Helical minibinder variants against ribosomal protein uL22

A phenylalanine near the end of a helix marks this site on uL22, a protein of the large ribosomal subunit of Anaplasma marginale. Around its ring lie mostly nonpolar side chains, bordered by polar and positively charged loops.

Target sequence: MTTVISARVSGLRSTPSKLNLVADLIRGQDVSTAVMYLKFCRKKAAFLVGKVLKSAVANARANYDVDLDSLYVKEVLVGKSFTLRRVRPRARGRACRIRKRYGSVVIRLLKR

Starting binder: SRQVRLFMFLMAENALELVEEESPEELYKAIKEQYGYIKYLLEQHPDDKAVQIAAEYLKKALEKADGKEMSDEAIEVVKEGSRKVIRVAQQ

Structure prediction before any mutation:
């Protein structure tokens, strides 16, 4: 039986393209390597993806008796969540439309 | 590998930002921590050129530090080493 351990978070305050750059860093990596790479990549998107990875690891511990050293990142799926539109007061003659972009990340872990 | 290359590229870009943004004390702490991990990466990827270059320049920069602060000379080592890693990681 092939066990897929997953975690999904939507509403992440980063764009899908920034999240995907960081996702590329960890796709196919052992969990321990992925954690370290995200630690030393000091981008906001790396922090957000790191939270999703921690959730997937917690799911692995909660639902299975799995050695974390045997887990690797099989898939990282990045998508658009939603965009909030706001108008902020700015200098006269220019209304600045602000888009608050949100992304979603799904991480799937497999045992080697 | 591609992922090690991407990581080395991103870490070197971060080091160039730290040089411009952080005090000499904070830069020393960040560079020391990066060097600790780069030593581990060198053991895992002894043939990777970017990792080899990073291990060399980070060690040299820390040796040129003034106490627990990056000296002007150490900062220049970091700048030059980081630019070299970026060039190699893009090959």
């Amino acid at each position: 039986m092939t066990t897929v351990i997953s975690a999904r978070v939507s509403g992440l305050r980063s764009t899908p393209s920034k999240l995907n750059l960081v996702a590329d860093l960890i796709r196919g990596q052992d969990v321990s390597t992925a954690v370290m790479y995200l630690k030393f990549c000091r981008k906001k998107a790396a922090f957000l993806v790191g939270k999703v990875l921690k959730s997937a690891v917690a799911n692995a511990r909660a639902n299975y008796d799995v050695d974390l050293d045997s887990l690797y990142v099989k898939e990282v799926l990045v998508g658009k969540s939603f965009t909030l539109r706001r108008v902020r007061p700015r200098a006269r003659g220019r209304a600045c439309r602000i888009r608050k972009r949100y992304g979603s990340v799904v991480i799937r872990l497999l045992k080697r | 590998s591609r992922q090690v290359r991407l990581f080395m590229f991103l870490m070197a870009e971060n080091a160039l930002e730290l040089v411009e943004e952080e005090s000499p004390e904070e830069l020393y702490k960040a560079i020391k921590e990066q060097y600790g991990y780069i030593k581990y990466l060198l053991e895992q990827h002894p043939d990777d050129k970017a990792v080899q270059i990073a291990a060399e320049y980070l060690k040299k920069a820390l040796e040129k530090a003034d106490g627990k602060e990056m000296s002007d000379e150490a900062i220049e080592v970091v700048k030059e080493g980081s630019r070299k890693v970026i060039r190699v990681a893009q090959q």

All structures here, and the direction of every change in binding, are computed predictions that no measurement has checked.

The binder's first helix presents Gln3, Leu6, Phe7, Leu10 and Asn14 to the target, and its second presents Glu33 and Tyr37. Both helices meet target Phe40. Each variant is built on, and compared with, the best design so far, called the baseline.

Gln3Glu changes a binder glutamine that hydrogen-bonds to the backbone of target Asp24, Leu25 and Arg27, and that both rests against and hydrogen-bonds to target Gln29. The variant ranks far lower and is dropped. No reliable binding mode emerges for it. Glutamate has nearly the same shape but lacks the amide's hydrogen-bond donor, so it probably cannot satisfy the backbone carbonyls where this target helix ends.

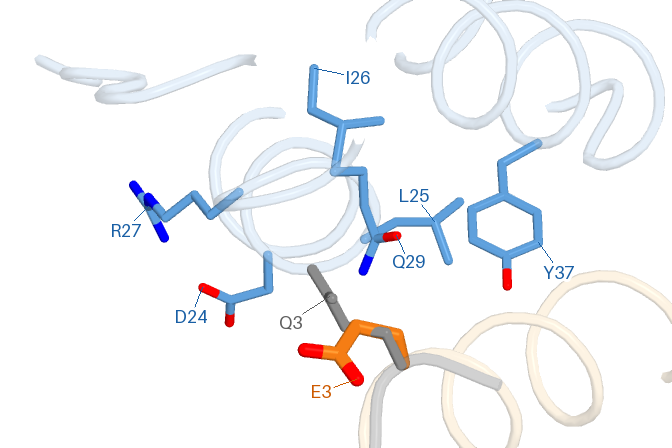
Gln3Glu near target Asp24, Leu25, Arg27 and Gln29, with the old side chain in gray, the new one in orange and target residues in blue. Each close-up shows one of several predicted models, with close polar atoms joined by dashes; the text follows the consensus of the predictions, so the two can differ.

Val4Leu alters a residue of the binder's first helix that only grazes target Tyr37. It ranks higher and becomes the baseline. Leucine makes the same marginal contact, so the interface does not explain the gain. One possibility is that leucine, which suits helices better than valine, steadies the turn carrying Gln3.

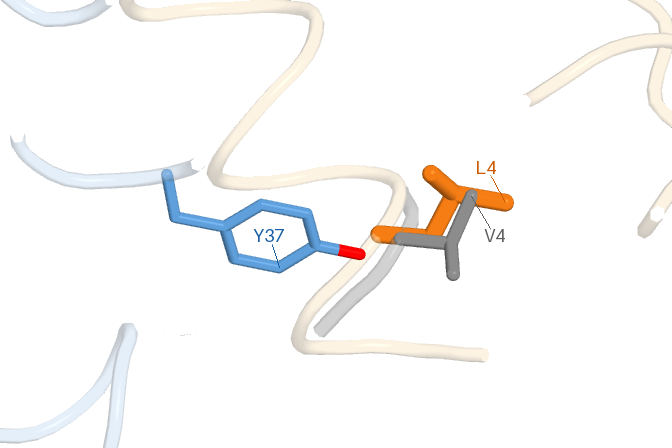
Val4Leu beside target Tyr37.

Leu4Ile exchanges that leucine, at the fringe of target Tyr37, for its isomer. The result ranks much lower, with no trustworthy placement on the target, and Leu4 stays. Isoleucine, like valine, branches next to the backbone, which may suit this position poorly, though that hardly accounts for so large a drop.

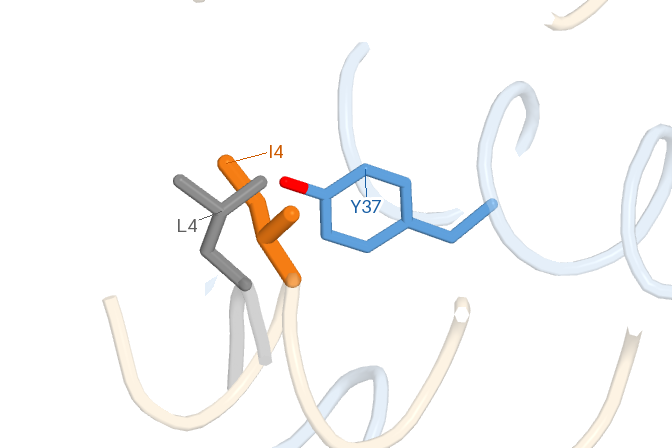
Leu4Ile beside target Tyr37.

Gln3Val/Glu17Gln changes two points along the binder's first helix: Gln3, bonded to the target backbone and Gln29, and Glu17, which forms a salt bridge with target Lys43. The pair ranks far below the baseline and is set aside. Its modelled complex is too uncertain to read. Valine has no side-chain hydrogen bonds to offer and glutamine has no charge, so either mutation could contribute.

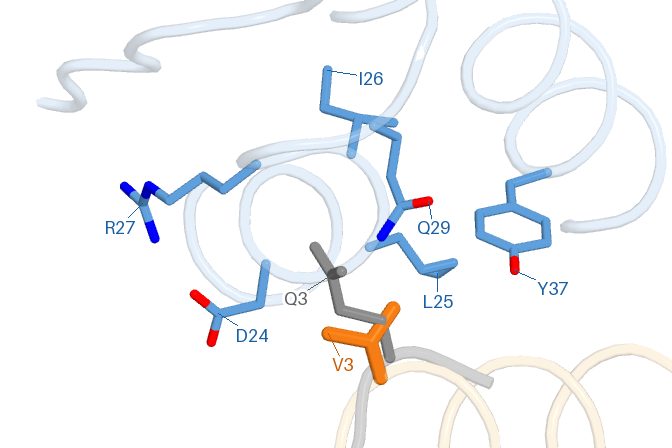
Gln3Val with target Asp24, Leu25, Arg27 and Gln29.

In Phe7Tyr/Tyr37Val, two binder rings change. Phe7 lies against target Tyr37 and Phe40, while binder Tyr37 covers those same residues and target Met36. This variant ranks far lower and is not kept. It finds no convincing position on the target. A hydroxyl may be awkward to bury at position 7, and valine may leave a gap at 37, but the effects are not separated here.

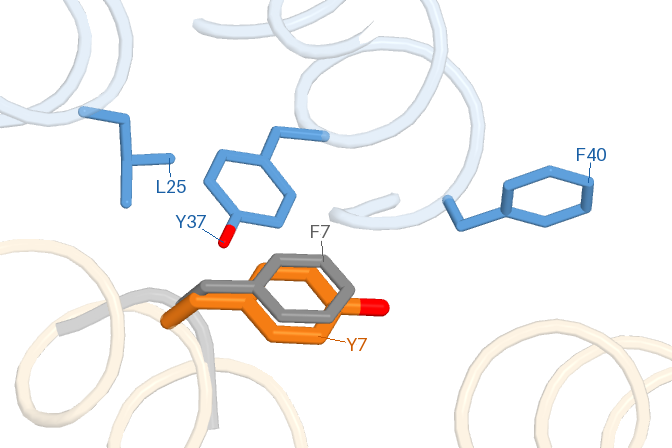
Phe7Tyr among target Leu25, Tyr37 and Phe40.

Gln3Arg/Leu10His replaces the binder glutamine that bonds to the target backbone, together with a leucine that touches target Cys41. The baseline holds, as the variant ranks much lower. Without a dependable structure, the reasons are conjecture: arginine may be too long for the glutamine's niche, and histidine too polar for the surface around the cysteine.

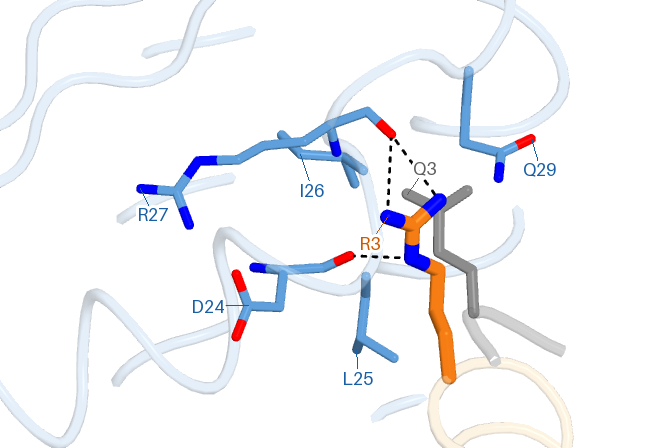
Gln3Arg with target Asp24, Leu25, Arg27 and Gln29.

Tyr37Ile acts on the binder's second helix alone, at the ring spanning target Met36, Tyr37 and Phe40. It ranks far lower, so tyrosine is retained. Isoleucine reaches only Phe40. Elsewhere, binder Tyr40 picks up target Met36, and binder Leu6 loses touch with target Asp24. A short branched side chain seems unable to cover this broad patch, which also fits the earlier variant with valine here.

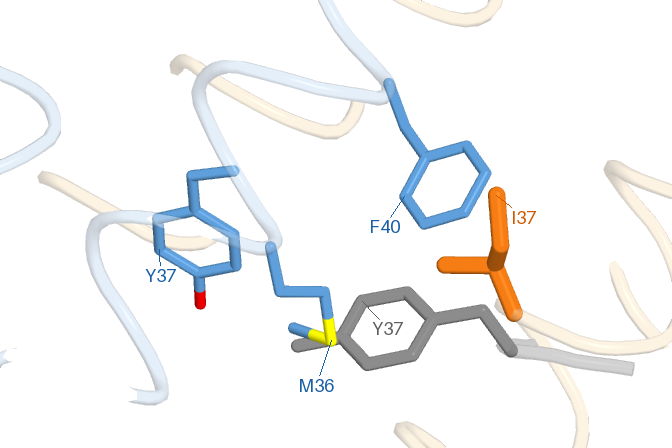
Binder Tyr37Ile facing target Met36, Tyr37 and Phe40.

Gln3Thr puts a shorter polar residue in place of the binder amide that bonds to target Gln29 and the nearby backbone. The variant ranks lower and is left behind. Threonine sits against target Leu25, Gln29 and Tyr37 but makes none of the glutamine's hydrogen bonds, probably for lack of reach. A new hydrogen bond from binder Asn14 to the backbone of target Phe40 apparently does not make up the difference.

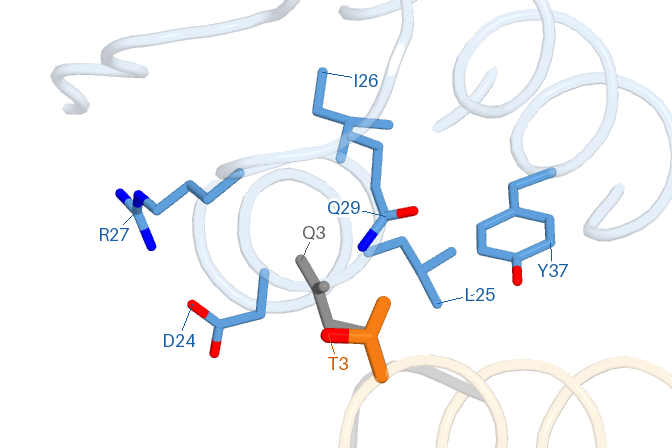
Gln3Thr with target Leu25, Gln29 and Tyr37.

Leu6Thr changes a first-helix residue that, in the baseline, leans on target Asp24 and Leu25. This mutation ranks far lower, and the leucine remains. The prediction gives no clear docking arrangement. Threonine is smaller, more polar and less suited to a helix, so it may cost both nonpolar contact and local structure.

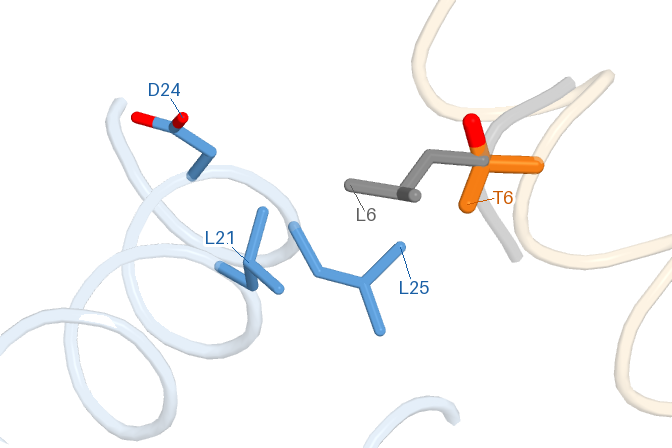
Leu6Thr opposite target Leu21, Asp24 and Leu25.

Met11Tyr introduces a ring where a binder methionine just brushes target Phe40. Ranking lower than the baseline, it is not carried forward. The tyrosine makes no lasting contact with the target. Little contact is lost, so the cause is unclear, although a rigid ring may fit this edge less easily than a flexible chain.

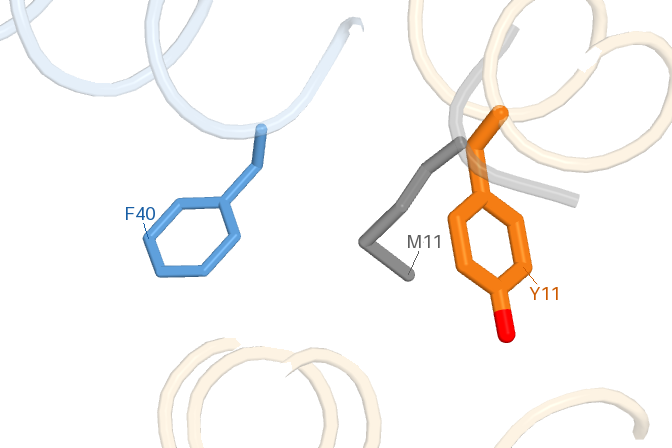
Met11Tyr near target Phe40.

Asn14Leu makes a binder residue lying against target Arg42 nonpolar. It ranks lower, leaving the baseline unchanged. Leucine still meets Arg42, while binder Leu6 loses its contact with target Asp24. The bulkier side chain may shift the first helix a little, or it may be a poor neighbor for a charged loop.

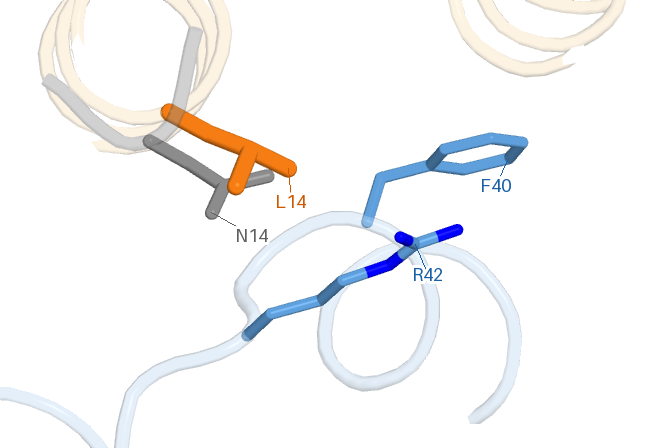
Asn14Leu near target Phe40 and Arg42.

Ala15Leu enlarges a first-helix residue that has no consistent contact with the target. This variant ranks higher, and Leu15 joins Leu4 in the baseline. The leucine does not engage the target either, but binder Gln34 now hydrogen-bonds to target Arg42 and to the backbone of target Phe40. The benefit is probably indirect, perhaps through packing within the binder that adjusts the second helix.

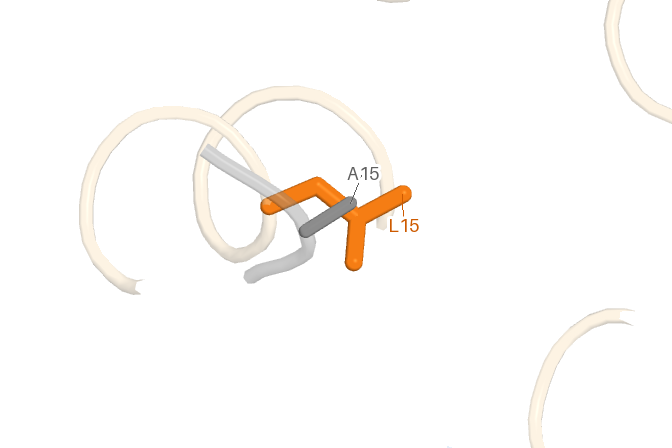
Ala15Leu on the binder, with no target residue near enough to be drawn.

Gln3Met substitutes a nonpolar chain of similar length for the binder glutamine bonded to target Asp24, Leu25, Arg27 and Gln29. It ranks far lower than the new baseline and is discarded. Methionine rests against Gln29, and the hydrogen bonds are gone. Taken with the other replacements here, this suggests that the position needs both glutamine's reach and its amide.

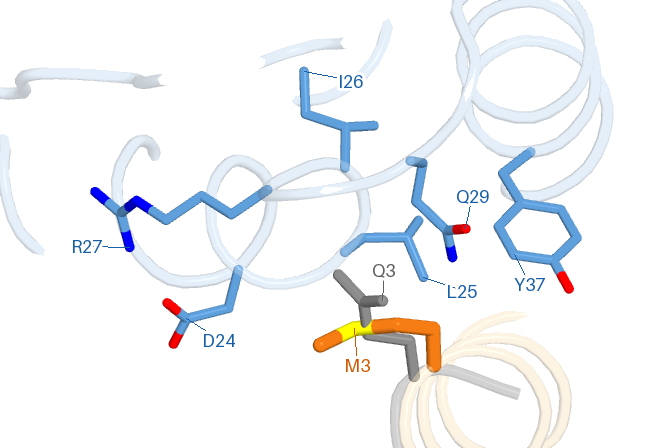
Gln3Met with target Asp24, Leu25, Arg27 and Gln29.

Phe7Ile replaces the binder ring that now contacts target Tyr37, Phe40 and Cys41. The variant ranks much lower, so Phe7 is kept. No credible complex is predicted. Isoleucine is also hydrophobic, so the likely losses are the size and flat face that let phenylalanine fit against the target's aromatic pair.

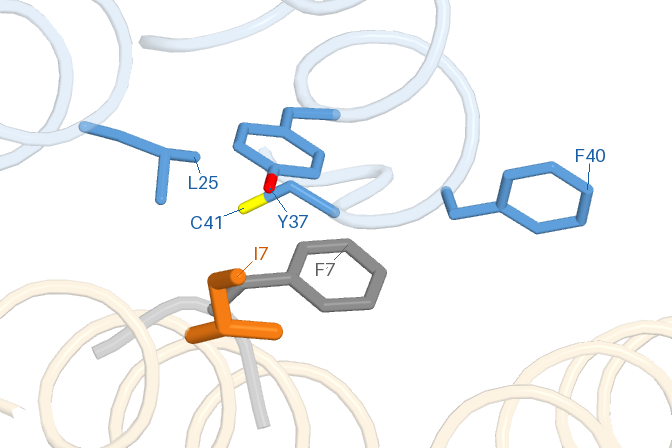
Phe7Ile among target Leu25, Tyr37, Phe40 and Cys41.

Asn14Gly/Ala30Ile changes both binder helices around target Arg42, which Asn14 lies against and Ala30 only skims. The combination ranks higher and is adopted as the baseline. Gly14 has only faint contact with target Cys41, Arg42 and Lys43, while Ile30 settles against Arg42, as do binder Leu18 and Gln34. Trimming position 14 may make room for these side chains to close around the arginine's long stem. Neither mutation is tested alone, so the gain belongs to the pair.

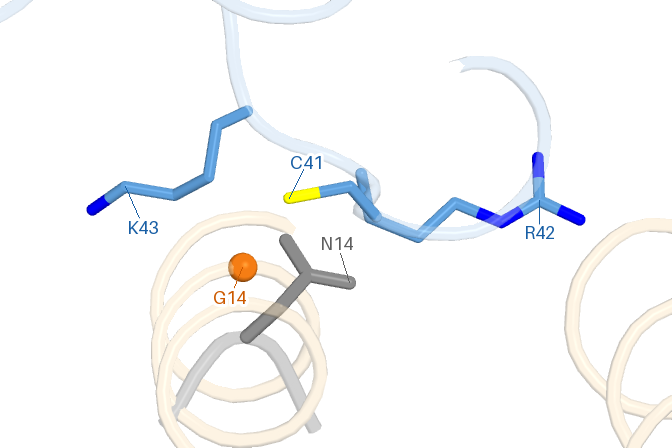
Asn14Gly beside target Cys41, Arg42 and Lys43.

Glu33Met/Gln34Trp alters neighbors on the binder's second helix. Glu33 forms salt bridges with target Lys39 and Arg42 and touches Phe40, while Gln34 lies against Phe40 and Arg42, hydrogen-bonding to the arginine and to the phenylalanine's backbone. The variant ranks far lower and is not retained. Both new side chains contact only Phe40. Binder Phe7, Leu10 and Ile30 also lose target Cys41, Leu21 and Arg42, respectively. Nonpolar bulk appears to be a poor substitute for the polar network, though each mutation's share is unknown.

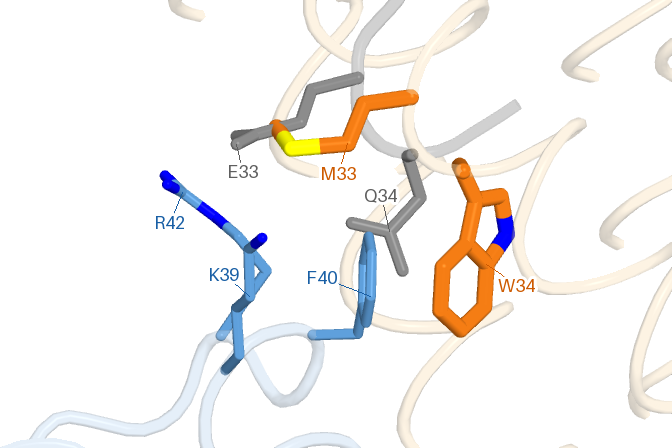
Glu33Met/Gln34Trp facing target Lys39, Phe40 and Arg42.

The best design overall is Val4Leu/Asn14Gly/Ala15Leu/Ala30Ile. It ranks far higher than the start, and its interface is predicted with confidence.

Final binder: SRQLRLFMFLMAEGLLELVEEESPEELYKIIKEQYGYIKYLLEQHPDDKAVQIAAEYLKKALEKADGKEMSDEAIEVVKEGSRKVIRVAQQ

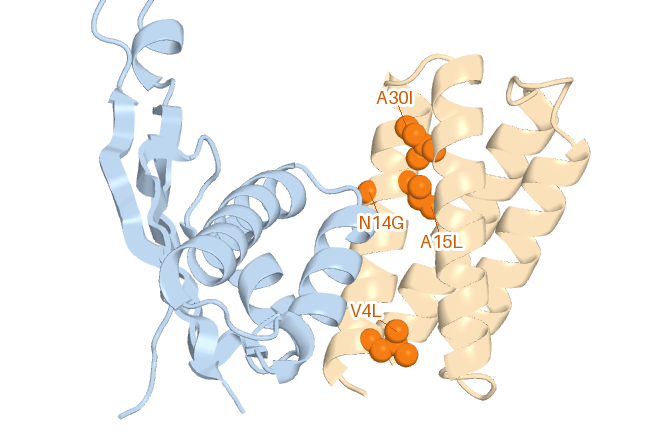
The whole final complex, with the target in pale blue, the binder in pale orange and side chains that differ from the start as orange spheres.

Against this target, the predictions favor a nonpolar center with polar anchors on either side. At one edge, binder position 3 needs glutamine to hydrogen-bond to target Gln29 and the backbone of Asp24, Leu25 and Arg27. In the center, binder Leu6 and Leu10 cover target Leu21 and Leu25, while the rings of binder Phe7 and Tyr37 meet the patch around target Phe40. At the basic edge, binder Glu13 and Glu17 pair with target Lys43, binder Glu33 pairs with target Lys39 and Arg42, and binder Gln34 adds hydrogen bonds.

Around these contacts, the predictions prefer leucine at binder positions 4 and 15, and glycine at 14 together with isoleucine at 30. They disfavor replacing the amide at 3, trading the central rings for short branched side chains, and making positions 33 and 34 nonpolar together. Isoleucine at 4, threonine at 6, tyrosine at 11 and leucine at 14 are also predicted to weaken binding.